# Nanobody design against prefoldin subunit beta

The target is prefoldin subunit beta from Archaea.

Target sequence: MQKIPPNIQHEIQQFQQMEQQYQMVAAQKQKLSIELNETTLALQELEKEADIVYKSIGSILVKTDKEELKKELGEKKENLDVRLKTLERQEQRLLEKLKNMRAKIEQMLGSAGVQAG

Starting nanobody, numbered sequentially along its chain: QVQLQESGGGLVQAGGSLRLSCAASGNTISIVAMGWYRQAPGKEREFVAGILGDRINYADSVKGRFTISRDNAKNTVYLQMNSLKPEDTAVYYCAALVVPGYKQYWGQGTQVTVSS

The predicted pose of the binder on its target:
């Protein structure tokens, strides 16, 4: 068992906090990506010549206007596209920060004589 | 959070060579060091070689015969084992030191058997 070197404890704590932020952004990005895919598939189905369409409200399917649903899903898709791009940029910035912090921790651990074992 | 998979073990004659690989997956951004340990039957697990940043360390018993290297793009470390001896017979385990938590993760191990 290796102890955390005292001179790097703060840096390791900072890394841990940043890693938690990264995981939160990555999870939100994944959630929105799934929703975007589902919205896109729904729009593709509406381009088919179906006469009757339903939308889910809770546990109930409600008959709805096809053109109104297309507009609703189109606006949702645009919103998801914008939000997803913002999360992708935030994710990349956090990843770059994590890589830099890891390199600093590696340098400090090496200077303290710590090895993999 | 981190998974390690070793490969490359097997049976080889004394004087022969083997190359072990260890691929890391999961939260690999958090890995600060990787290395190799081995455990012969009835003995405790012992350090073989490790990489931390740009620093490399070897056990005295393998210096000059074994070389550890790292491919950061693949999150993989290698152990090139040359001039193998029967005494090198063991299960070889990959290890990774991870922050946060300052934890050491282990692979499942790969058997290396060196015959006379």
């Amino acid at each position: 068992m290796q102890k955390i070197p005292p001179n790097i404890q703060h840096e390791i704590q900072q890394f841990q906090q940043m890693e938690q932020q990264y995981q939160m952004v990555a999870a939100q990005k994944q959630k929105l990506s799934i929703e975007l895919n589902e919205t896109t598939l729904a729009l593709q189905e509406l381009e088919k010549e179906a006469d009757i369409v339903y939308k889910s409200i809770g546990s109930i399917l409600v008959k709805t206007d096809k053109e109104e649903l297309k507009k609703e899903l189109g606006e949702k898709k645009e919103n998801l596209d914008v939000r997803l791009k913002t999360l992708e940029r935030q994710e990349q910035r956090l990843l770059e920060k994590l890589k830099n912090m890891r390199a600093k921790i590696e340098q400090m651990l090496g200077s303290a004589g710590v090895q993999a074992g | 959070q981190v998974q390690l998979q070793e490969s490359g073990g097997g049976l080889v004659q004394a004087g022969g060579s083997l190359r072990l690989s260890c691929a890391a997956s999961g939260n690999t951004i958090s890995i600060v060091a990787m290395g190799w340990y081995r455990q012969a039957p009835g003995k405790e697990r012992e350090f073989v070689a490790g990489i931390l940043g740009d620093r490399i360390n070897y056990a005295d018993s393998v210096k000059g015969r074994f070389t550890i290297s790292r491919d950061n793009a693949k999150n993989t470390v290698y152990l090139q084992m040359n001039s193998l001896k029967p005494e090198d017979t063991a299960v070889y385990y990959c290890a990774a030191l991870v922050v946060p938590g300052y934890k050491q993760y282990w692979g499942q191990g790969t058997q290396v058997t060196v015959s006379s």

Every structure and binding effect here is a model's informed guess, and none has been measured.

## The CDR loops and their flanks

What does V32I + Q104E do, given that V32 in CDR1 rests on target E106 and L109, while Q104 in CDR3 grazes target Q2, A116 and G117? The pair is predicted to destabilize the complex, and no reliable pose emerges. Either the added bulk or the new charge could be responsible.

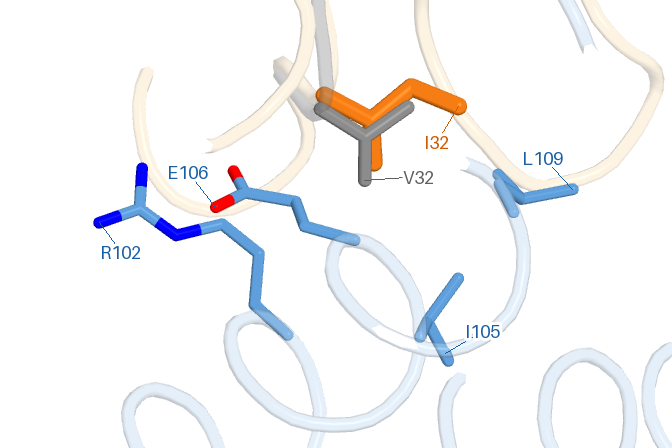
V32I beside target R102, I105, E106 and L109, with the old side chain gray, the new one orange and target residues blue. Throughout, dashed lines are the polar contacts of just the one model drawn; the description keeps to bonds found in a majority of the models.

How does N57S + Y102E fare, when N57 in CDR2 only brushes target Q115 and Y102 in CDR3 lies against target Q2, K3, I4, P5 and L109? The predicted effect is negative, and the binder's placement becomes uncertain. Losing the aromatic ring is a plausible cause, though the changes are not separated here.

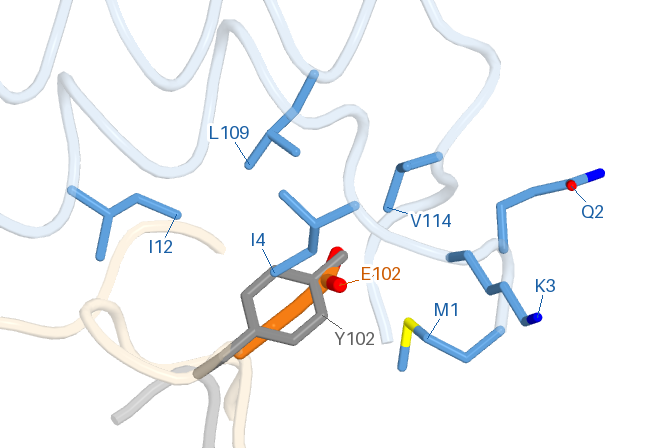
Y102E with target Q2, K3, I4, I12 and L109.

What about M34F, at a CDR1 methionine that hardly reaches target A116? It is predicted to destabilize the complex, leaving no dependable pose. This position usually faces a nanobody's core, where a rigid ring may disturb the loop's support.

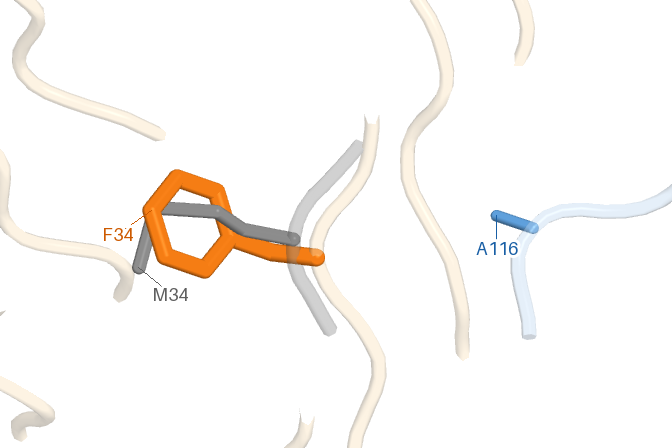
M34F near target A116.

What happens with Y102D, which replaces the ring lying on target Q2 to P5 and L109? The predicted effect is negative, and the model cannot place the binder confidently. A short, charged side chain probably makes a poor cover for this partly nonpolar patch.

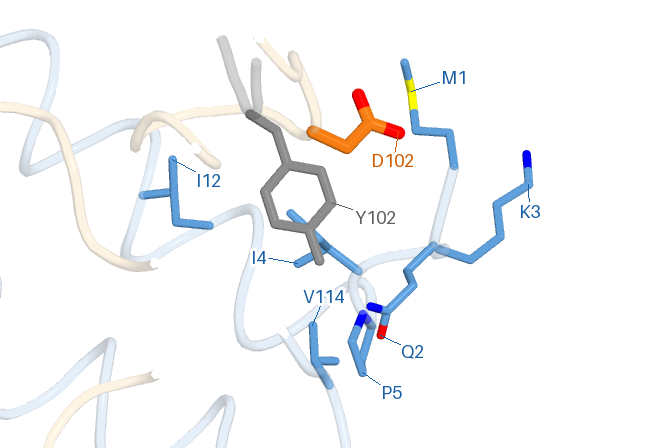
Y102D with target Q2, K3, I4, P5 and I12.

How does M34Y do, at the methionine just within reach of target A116? This change is predicted to destabilize the complex, with no settled pose. Both aromatic replacements fare badly, suggesting that the site prefers a slim, flexible chain.

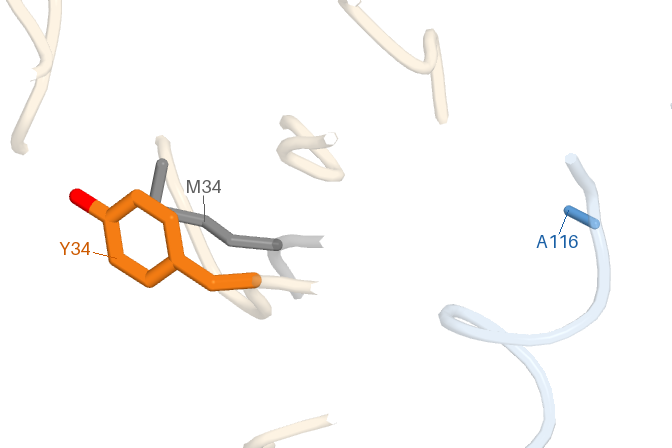
M34Y near target A116.

What follows from N57K, where the asparagine skims target Q115? It is predicted to stabilize the complex and becomes the baseline. K57 packs against Q115, probably because its longer chain reaches farther toward the target's C-terminal tail.

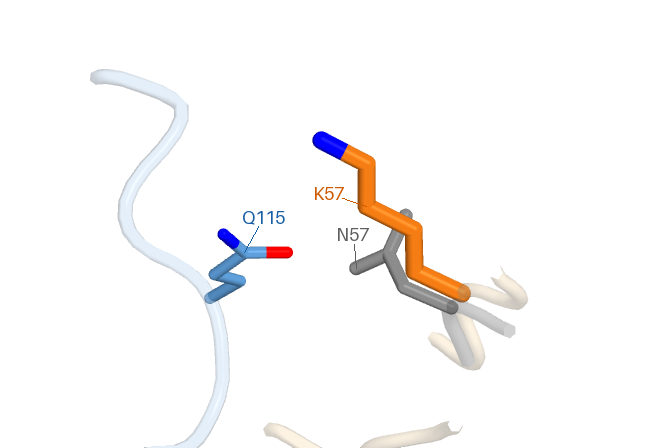
N57K beside target Q115.

What does V32I do alone, at the valine touching target E106 and L109? The predicted effect is strongly negative, and no trustworthy pose remains. One extra carbon may crowd the target helix in this arrangement.

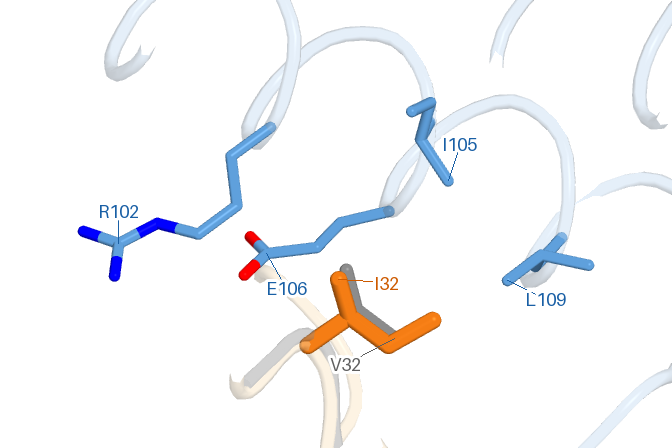
V32I with target R102, I105, E106 and L109.

Does I51Y matter, when this CDR2 isoleucine has no lasting contact with the target? It is predicted to destabilize the complex greatly, and the pose is unresolved. Contacts do not explain this, but a large ring might disrupt the nanobody's own packing.

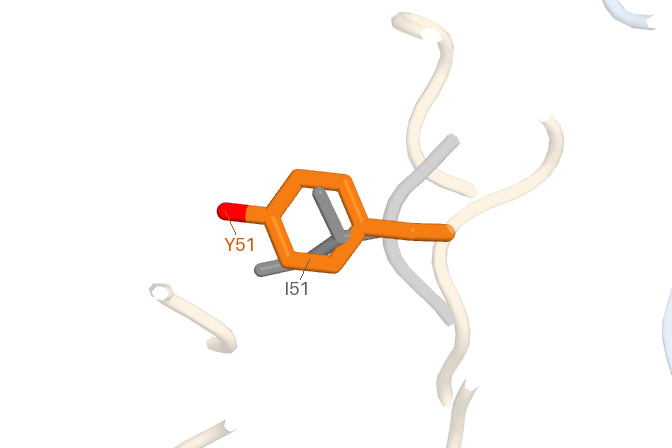
I51Y, with no target residue near enough to draw.

## Around target E19 and the tail

What is the effect of N27K, at a CDR1 asparagine that hydrogen-bonds to target E19? The prediction is sharply negative. Lysine could in principle pair with glutamate, but without a credible pose the reason stays unclear.

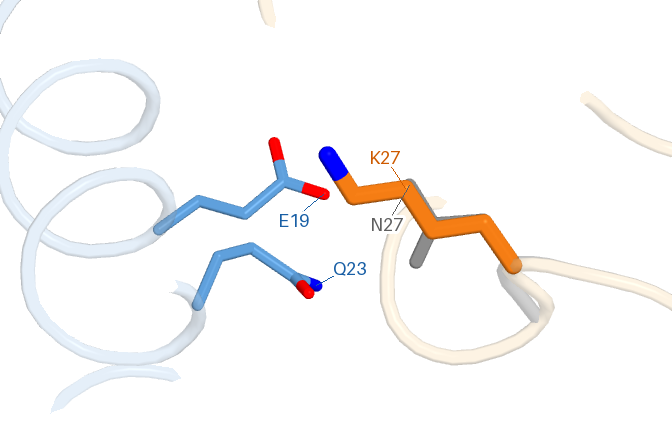
N27K, laid onto the earlier design's pose, with target E19 and Q23.

How does V98T + Q104E fare in CDR3, where V98 makes no steady target contact and Q104 leans on target G117? Together they are predicted to destabilize the complex, and the binding geometry is uncertain. Both trials containing Q104E lose ground, perhaps through repulsion from the target's terminal carboxylate, but neither isolates it.

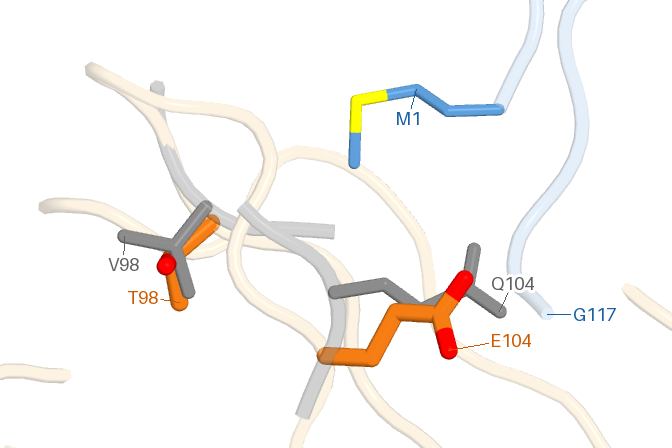
V98T + Q104E with target M1 and G117.

What comes of P100T, at the CDR3 proline resting on target F15? It is predicted to stabilize the complex substantially and joins K57 in the baseline. T100 hydrogen-bonds to target E19, while binder S30 loses its bond to that residue, and the backbone of binder G101 gains one to target Q16. Threonine supplies a hydroxyl that proline lacks and probably lets the loop adjust to the helix.

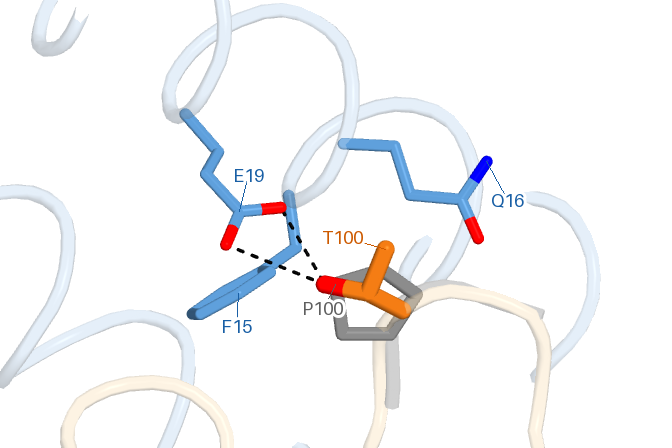
P100T with target F15, Q16 and E19.

## The nonpolar patches

What does L52W do, given that this CDR2 leucine nestles against target E106, L109, V114 and A116? The predicted effect is very negative, with no convincing pose. Tryptophan is probably too large for the space between helix and tail.

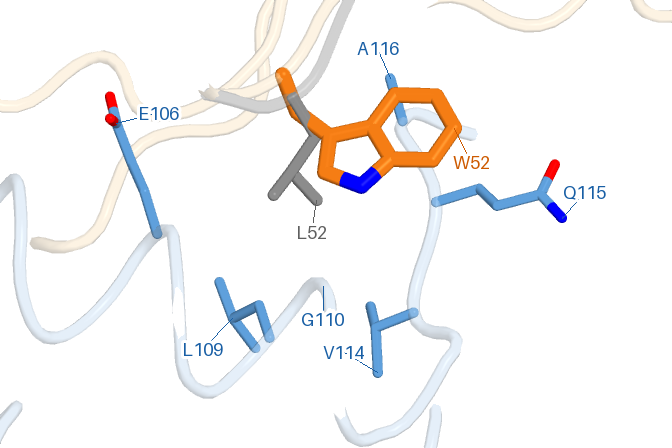
L52W with target E106, L109, V114 and A116.

What about Y102F, now that the tyrosine sits on target I4, I12 and L109? Predicted stability is essentially unchanged, so the baseline keeps Y102. Phenylalanine retains those contacts and also touches target Q2, K3 and P5. Set against the acidic replacements, this suggests that the ring matters and the hydroxyl adds little.

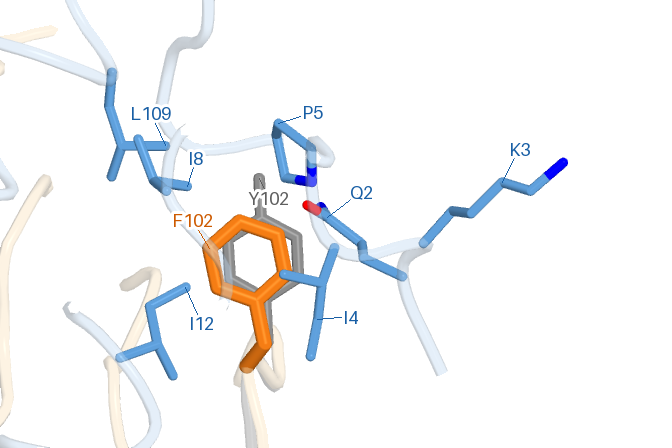
Y102F with target Q2, K3, I4, P5, I12 and L109.

How does I29Y + V32I perform, when I29 in CDR1 touches target L95 and K99 and bonds through its backbone to target R102, and V32 contacts target R102, E106 and L109? The pair is predicted to stabilize the complex, and both changes enter the baseline.

Y29 keeps the backbone bond, packs against target F15, E19, Y22, L95 and L98, and hydrogen-bonds to target E19 and Q23. I32 touches only R102 and E106 on the target. At the tail, binder F47 gains packing on target A116 and G117, and binder K57 bonds to G117's backbone. The binder loses N27's bond to E19, Y37's bond to G117 and A33's contact with A116. Tyrosine bridging two helices is the likeliest benefit, though it is not tested alone. Since V32I was unfavorable earlier, its effect seems to depend on its surroundings.

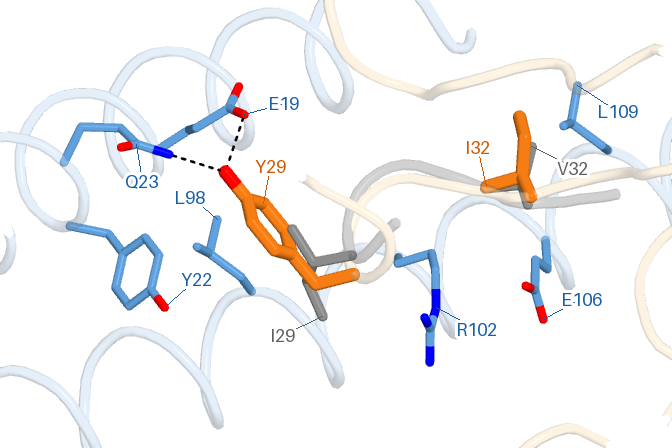
I29Y + V32I with target E19, Y22, Q23, L98, R102 and E106.

## The rim and the helix bridge

What happens with R55S, at a CDR2 arginine that lightly brushes target L109, G110 and G113 to Q115? The predicted effect is about neutral, and R55 stays. Serine only grazes Q115, and binder K57 loses its bond to target G117. Neither that bond nor the arginine seems to contribute much.

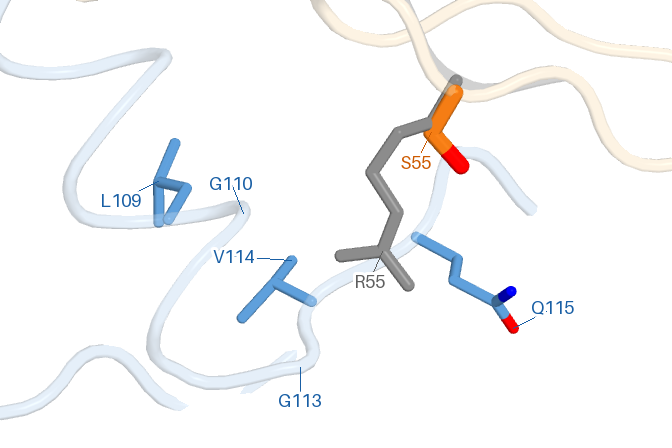
R55S with target L109, G110, G113, V114 and Q115.

What does Y29I + K57N do, replacing the tyrosine that spans two target helices and the lysine that meets target Q115 and G117? The double reversion is predicted to destabilize the complex, so the baseline stands. I29 returns to target L95 and K99, keeping its backbone bond to R102, and N57 touches Q115 without bonding to G117. Binder N27 regains its bond to target E19, while binder V99 loses contact with target R102. Losing the tyrosine's broad reach probably matters, but the lysine may share in the effect.

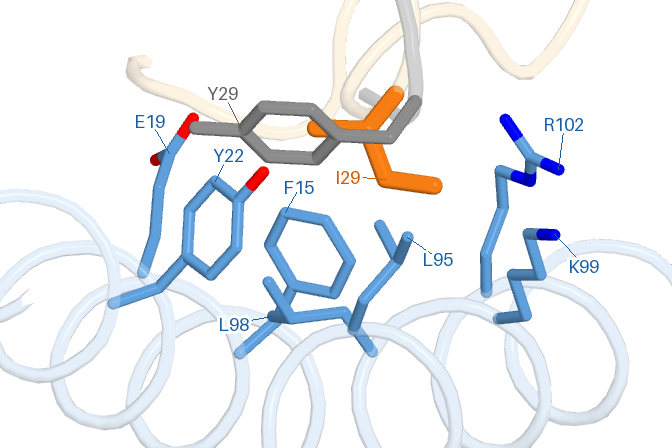
Y29I with target F15, E19, Y22, L95, L98, K99 and R102.

And what of V98T alone, at a valine with no persistent target contact? Predicted stability hardly moves, and V98 is kept. Threonine makes no steady contact either, and its similar shape may explain the tolerance. Binder L52, K57 and V99 lose contacts with target V114, G117 and R102, respectively, at no evident cost. This casts more suspicion on Q104E in the earlier pair, although the baseline has since changed.

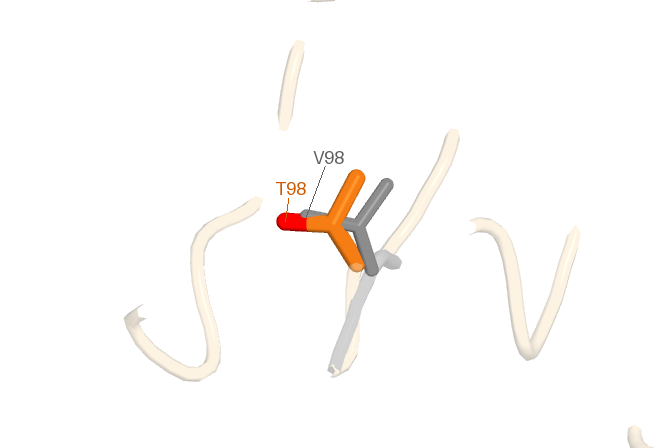
V98T, with no target residue close enough to show.

## What this target wants

The best design carries I29Y + V32I + N57K + P100T. Its predicted binding is far better than that of the start, with moderate confidence in the modelled interface.

Best sequence: QVQLQESGGGLVQAGGSLRLSCAASGNTYSIIAMGWYRQAPGKEREFVAGILGDRIKYADSVKGRFTISRDNAKNTVYLQMNSLKPEDTAVYYCAALVVTGYKQYWGQGTQVTVSS

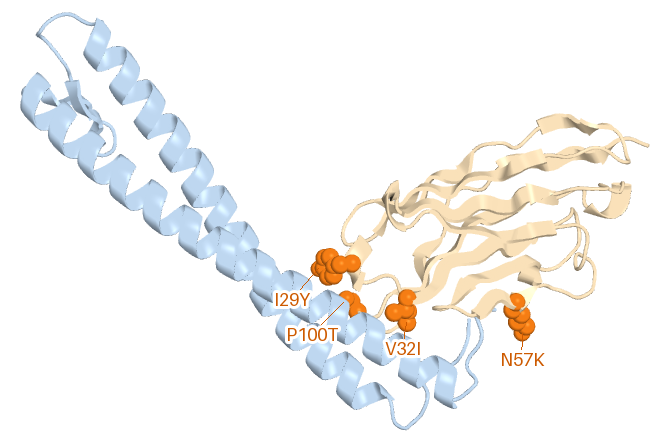
The whole complex, with the target pale blue, the binder pale orange and side chains that differ from the start as orange spheres.

The predictions favor side chains that cover the nonpolar faces of the target's helices and hydrogen-bond to their polar edge. Tyrosine at binder position 29 does both, reaching target F15, Y22, L95 and L98 while bonding to E19 and Q23. Threonine at 100 also bonds to E19, with the backbone of binder G101 meeting target Q16. Binder V99 provides compact packing on target I12, F15, R102 and I105, and position 102 suits tyrosine or phenylalanine against target I4, I12 and L109.

Along the target's tail, the predictions favor leucine at binder position 52 and lysine at 57, with framework F47 lying on target A116 and G117. Binder positions 55 and 98 tolerate serine and threonine, respectively.

They disfavor aromatic bulk at binder positions 34, 51 and 52, lysine at 27, and acidic residues at 102 and possibly 104. Isoleucine at 32 calls for caution, since it is tolerated in designs carrying T100 but strongly disfavored in the earlier baseline.